Mutating a minibinder against a Rhizobium XdhC/CoxI family protein

The target was an XdhC/CoxI family protein from Rhizobium: MTGTEPFVVAERWKDEGRAVAIATVIETWSSAPRPVGSHLVIDIDGNTHGSISGGCIEGAVIPEALYIIGSGQSRVLEFGVTDETARHAGLSCGGRIRIFIERLD

The starting binder was: NVYSELEYLNESPERAREIAEEFAKLPEKEMKRAAKEYGGKVSVTAERFRGKRIFFINVKEDGKTQLFRFTRRDLELLQ

Folding the sequences together gives this model.
Amino acid sequence: MTGTEPFVVAERWKDEGRAVAIATVIETWSSAPRPVGSHLVIDIDGNTHGSISGGCIEGAVIPEALYIIGSGQSRVLEFGVTDETARHAGLSCGGRIRIFIERLD
Amino acid sequence: NVYSELEYLNESPERAREIAEEFAKLPEKEMKRAAKEYGGKVSVTAERFRGKRIFFINVKEDGKTQLFRFTRRDLELLQ
């Protein structure tokens, strides 16, 4: 649970006029790759900074973050990463994670 | 607000909420000392975003981790 760099980036992006969301790991099971409290910052264009799964689910999180930026409604989402998906991406991350996604104002 | 953010997990034990509320009342420097009194069951980090301090409080209770968040105005805004 360290996020100083993500929130620094989030502030910079907001100062540049970008709409921004942040995803936070709030629960993990099994061999999840990132601990509770990890952050991923997402802007309106789908740029990201930080990590919540080491690359496994960030691509699935981006569309949800963009929706949340538009709606302003925070959401809790849960993802599982199959061994096949992890191996295809060349990653060793497996397990399930629960994340909280919100727009930063 | 702290309560709505603290409850984004389905259900939090009342004890975990009470602990987070006690931490939300402390000066930031005292939070690290208070967390030590919980023997590793509580941890706190602080972030800064657009003139606000954002605190994340992890409370571990009965094998379950609860993440709470609250914000304070930056001291620069209060002075």

All structures and binding outcomes here are predictions, with no experimental measurements behind them.

The first variant, F56L/N58M, altered the binder's second strand, where F56 rested on target F7 and H39, and N58 grazed target V36. It scored below the starting design, which remained the reference for comparison. No reliable binding arrangement emerged, so neither mutation could be singled out.

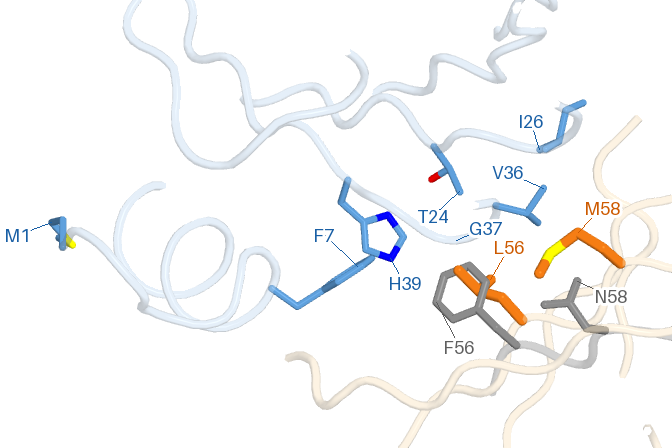
F56L/N58M near target F7, V36 and H39, with old side chains gray, new ones orange and target residues blue. Here and below, any dashes link polar atoms that lie close in one sampled model; the text goes by what most predictions agree on, which may be fewer bonds.

S43V/R69H replaced a first-strand serine with no consistent target contact and a third-strand arginine that formed a salt bridge with target E102. Computed binding went down. The binder could not be placed with confidence, though histidine, shorter and mostly neutral, would probably sustain that bridge poorly.

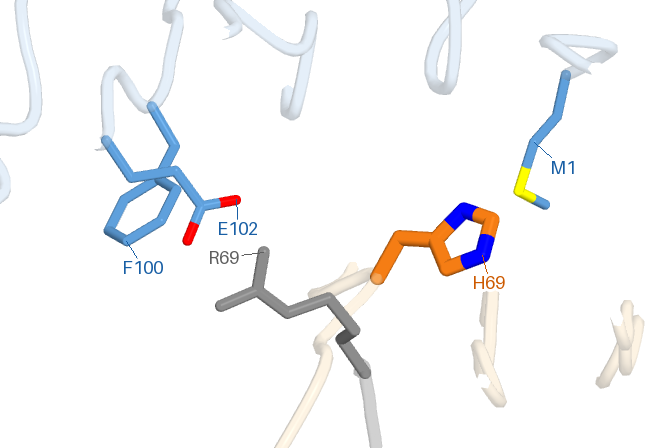
R69H, overlaid on the reference pose, near target F100 and E102.

In E47T/T65S, the outgoing first-strand glutamate lay against target F7, and the third-strand threonine against target V36. The pair was predicted to be advantageous and became the reference. Both contacts survived, and T47 added a hydrogen bond to target E5. A neutral hydroxyl plausibly suited this acidic neighbor better than another carboxylate.

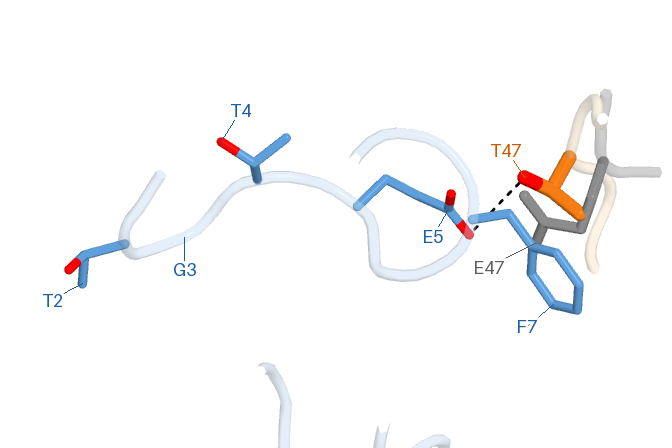
E47T beside target E5 and F7.

T47E restored the glutamate alone, replacing the threonine that touched target E5 and F7. This was computed to be unfavorable. E47 still met F7 but brought negative charge near E5, and the binder shifted. Despite new contacts with target W29 and I26, repulsion probably prevailed, supporting a role for T47 in the earlier gain.

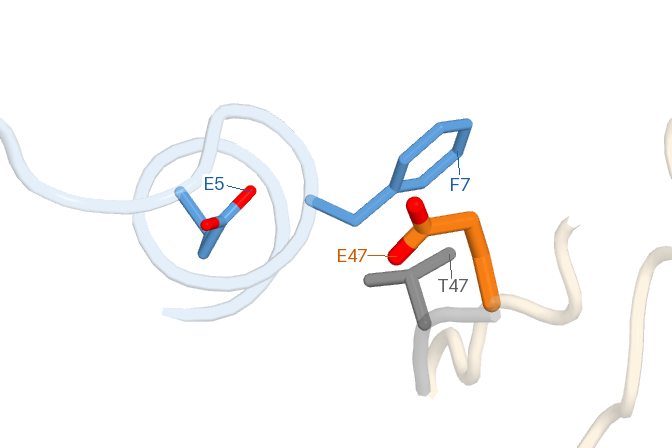
T47E beside target E5 and F7.

K64R exchanged a third-strand lysine that only brushed target E27. Computed binding went up sharply, and this variant became the reference. R64 formed a salt bridge with E27 and lay against target W29, although near the positive target R98. As the binder repositioned, its Y8 replaced its L78 against target I26 and F100, and its E11 paired with R98. Arginine's broad, flat charged group likely served the acid and the aromatic ring together.

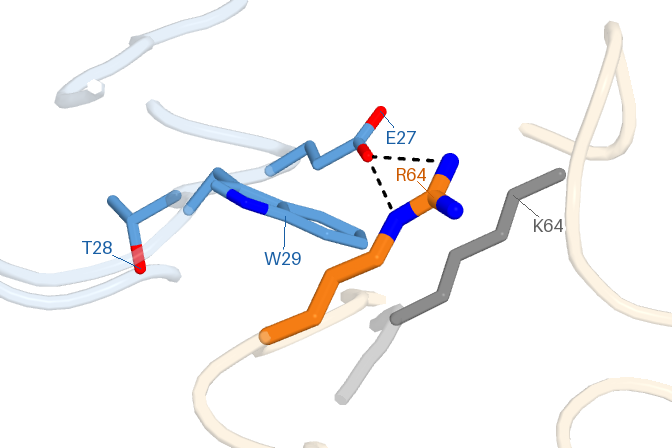
K64R with target E27, T28 and W29.

E11G/L67V changed the binder loop glutamate paired with target R98 and a third-strand leucine that touched target I26, V36 and G37, sharing a backbone hydrogen bond with I26. The variant scored far below the reference. Its placement was uncertain; losing the charge, shortening the leucine, or both could have been responsible.

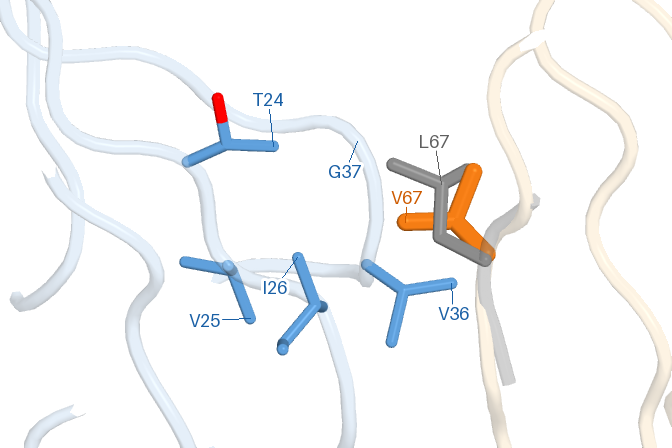
L67V near target I26, V36 and G37.

R64Q put a neutral amide in place of the arginine contacting target E27 and W29. It was predicted to be severely damaging. Glutamine touched W29 and hydrogen-bonded to it, but the E27 salt bridge disappeared, as did the one between binder E11 and target R98. Contact with the ring alone was apparently insufficient.

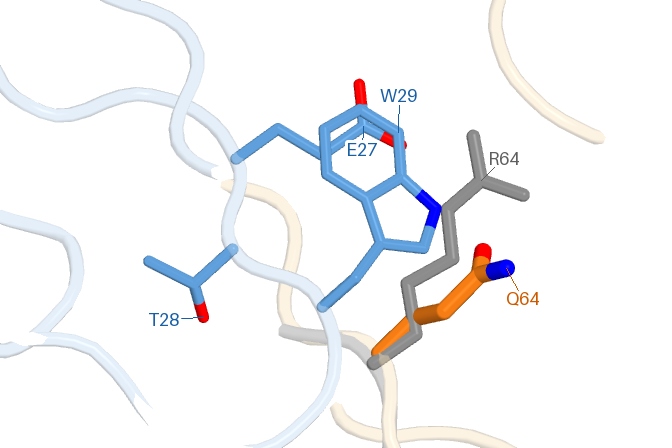
R64Q with target E27, T28 and W29.

F56M substituted a flexible chain for the ring lying on target F7 and H39. The mutation was expected to reduce affinity. Methionine lost F7 and only skimmed H39, while binder Y8 and E11 lost their contacts. A rigid ring probably covered this aromatic patch better.

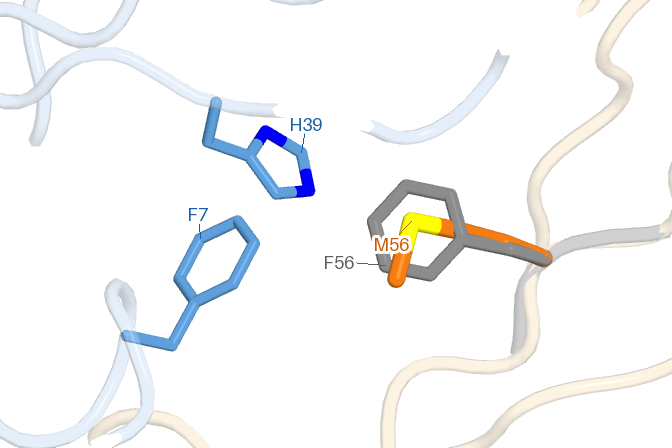
F56M beside target F7 and H39.

L67F enlarged the leucine seated against target I26, V36 and G37. Computed binding went down steeply. Phenylalanine retained those contacts and the backbone bond, even adding target T24, but binder Y8 left target I26 and F100. The extra bulk may have disturbed neighboring packing: touching more residues locally need not improve the whole interface.

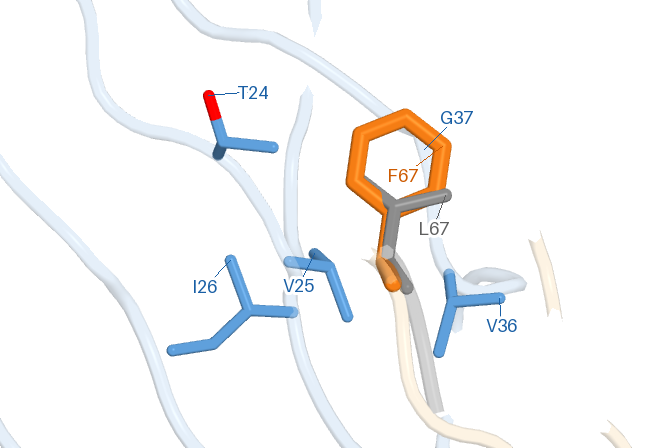
L67F among target T24, I26, V36 and G37.

T47E/F56Y changed two binder residues touching target F7, with T47 also bonded to target E5 and F56 resting on target H39. The combination was computed to be highly unfavorable. Tyrosine preserved the ring contacts, E47 traded the E5 bond for one to the backbone of target T4, and binder Y8 and E11 disengaged. Since T47E had already hurt in an earlier background, tyrosine's own effect remained unclear.

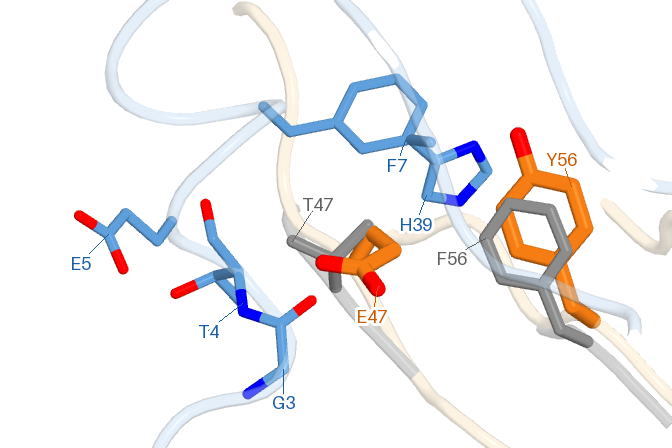
T47E/F56Y near target T4, E5, F7 and H39.

R50E reversed the charge of a loop arginine that formed a salt bridge with target D15, hydrogen-bonded to target E11 and the backbone of target D105, and lay against the like-charged target K14. It scored well below the reference. Glutamate paired with K14 and kept the backbone hydrogen bond to target E11, but lost D15 and D105. One new bridge apparently could not replace arginine's network in this mostly acidic region.

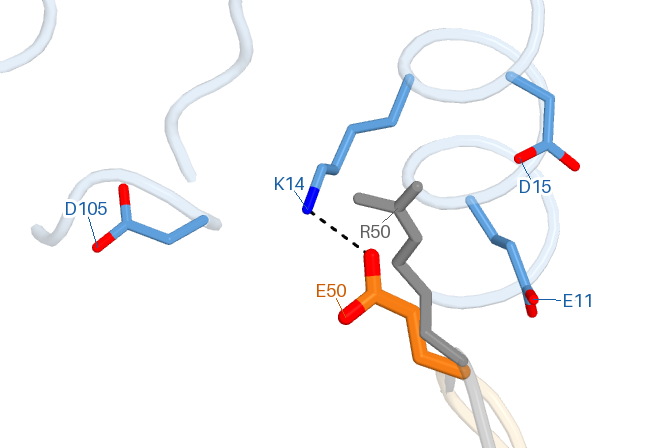
R50E with target E11, K14, D15 and D105.

F49L/Q66N shortened a first-strand residue touching target F7, A10, E11 and L104, and a third-strand residue touching target E27. The pair was expected to reduce affinity greatly. L49 lost A10, N66 made no persistent contact, and the binder moved. Either side chain may have been too short for its site.

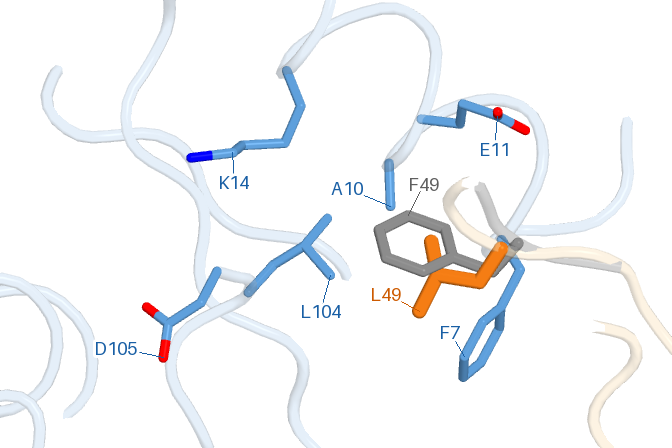
F49L near target F7, A10, E11 and L104.

F56D/G63P replaced the ring on target F7 and H39 and a loop glycine whose backbone bonded to that of target S30. This was predicted to be very damaging. No dependable model of the complex resulted. Burying a charge and constraining the loop with proline were both plausible costs, but they could not be separated.

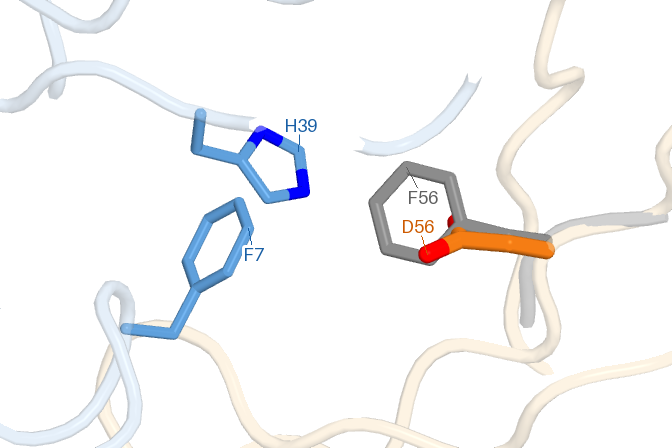
F56D, overlaid on the reference pose, beside target F7 and H39.

F49N introduced a small polar residue where phenylalanine had met target F7, A10, E11 and L104. Computed binding went down markedly. The bound position was unresolved, but this single mutation suggested that the patch along the target helix needed a substantial nonpolar partner.

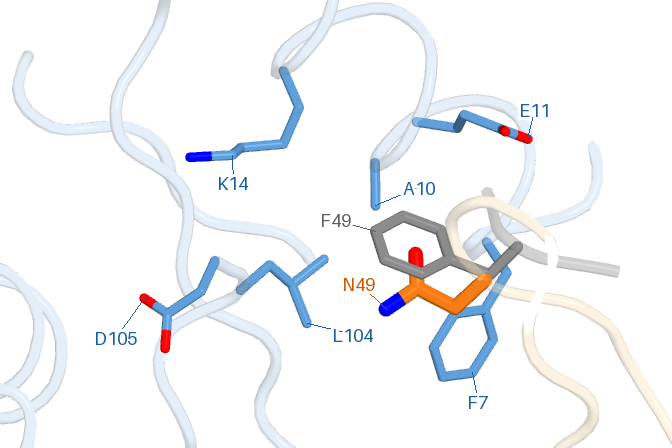
F49N near target F7, A10, E11 and L104.

N58D/R64K altered the asparagine resting on target V36 and the arginine engaging target E27 and W29. The variant scored far below the reference. These local contacts persisted, including the salt bridge, but binder E11 lost target R98 and binder R50 lost some packing. Lysine may have supported the overall arrangement less well, consistent with K64R, although a new charge against V36 could also have contributed.

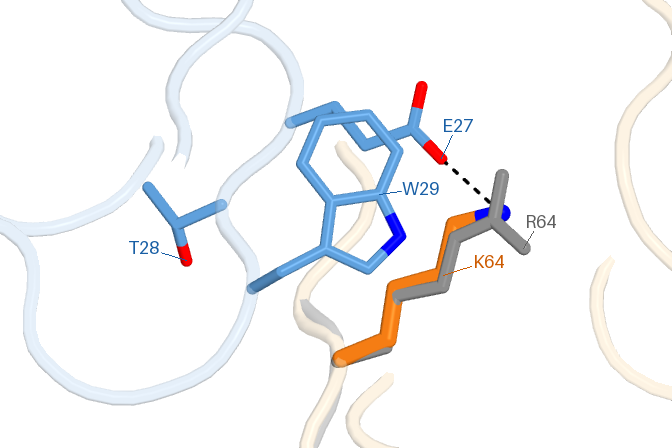
R64K with target E27, T28 and W29.

S65N/Q66L changed neighbors on the third strand: S65 touched target V36 and shared a backbone hydrogen bond with target T28, while Q66 lay against target E27. The result was computed to be strongly unfavorable. All three contacts remained, offering little explanation, though elsewhere binder Y8 lost target I26 and binder E11 lost target R98.

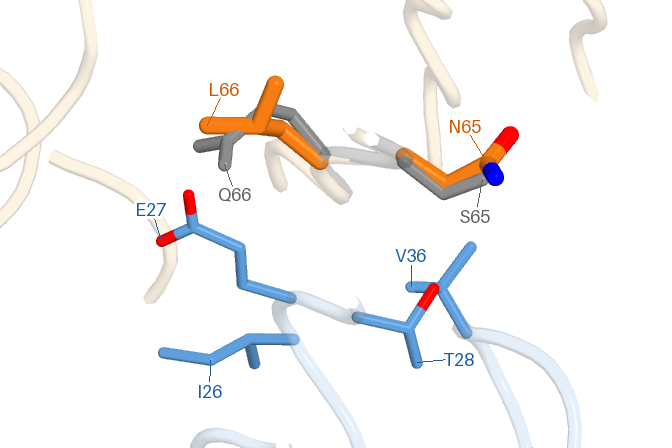
S65N/Q66L near target E27, T28 and V36.

R69K kept the positive charge on the residue paired with target E102. It was predicted to be highly damaging. Lysine made the same salt bridge, so the contacts did not explain the drop. Arginine's ability to offer a carboxylate two hydrogen bonds at once may have mattered.

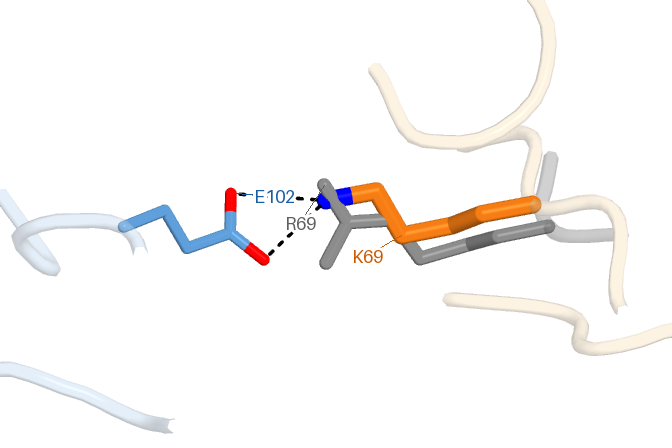
R69K beside target E102.

R48T/R64V replaced two arginines, one on the first strand lightly touching target F7 and E11, the other engaging target E27 and W29. Computed binding went down substantially. T48 remained marginal, while V64 touched E27 and W29 without a salt bridge. The binder shifted, and its Y8 and E11 lost their partners. Given R64Q, position 64 was the likelier cause, though R48T was never tested alone.

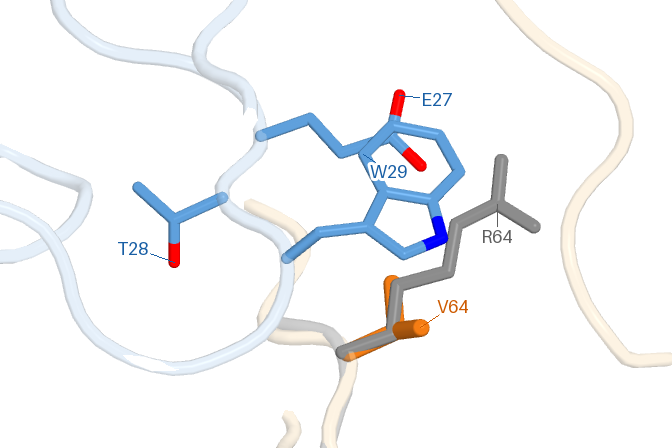
R64V with target E27, T28 and W29.

The best design overall carried E47T/K64R/T65S and scored far above the start, with a confidently predicted interface: NVYSELEYLNESPERAREIAEEFAKLPEKEMKRAAKEYGGKVSVTATRFRGKRIFFINVKEDGRSQLFRFTRRDLELLQ

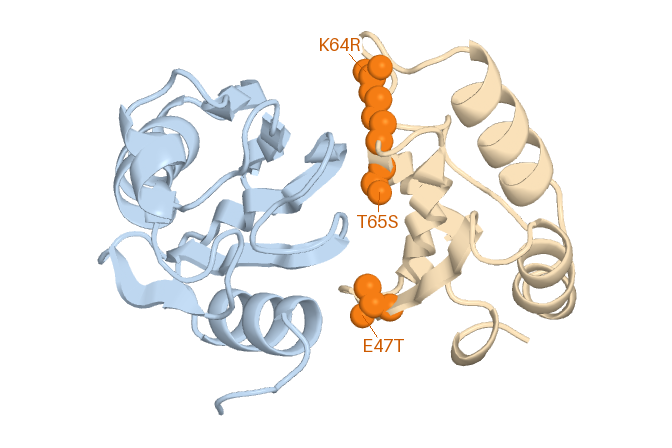
The final complex, with the target pale blue, the binder pale orange and side chains differing from the start as orange spheres.

Against this target, the predictions favored a nonpolar center flanked by well-matched polar groups. Phenylalanines at binder positions 49 and 56, alongside I54, covered the patch around target F7. Binder G63, S65 and L67 made backbone hydrogen bonds with target S30, T28 and I26, with leucine preferred to phenylalanine at 67.

Around that center, the predictions favored arginine at binder position 64 for target E27 and W29, at 50 for target D15 and its neighbors, and at 69 for target E102. Threonine at 47 suited target E5, while serine's contribution at 65 was never isolated. Lower-scoring variants often lost binder Y8's packing on target I26 and F100 or binder E11's bridge to target R98, so those contacts appeared worth preserving. The computed results argued against acids at binder positions 47 and 50, removing the rings at 49 and 56, and treating lysine as interchangeable with arginine at 64 or 69.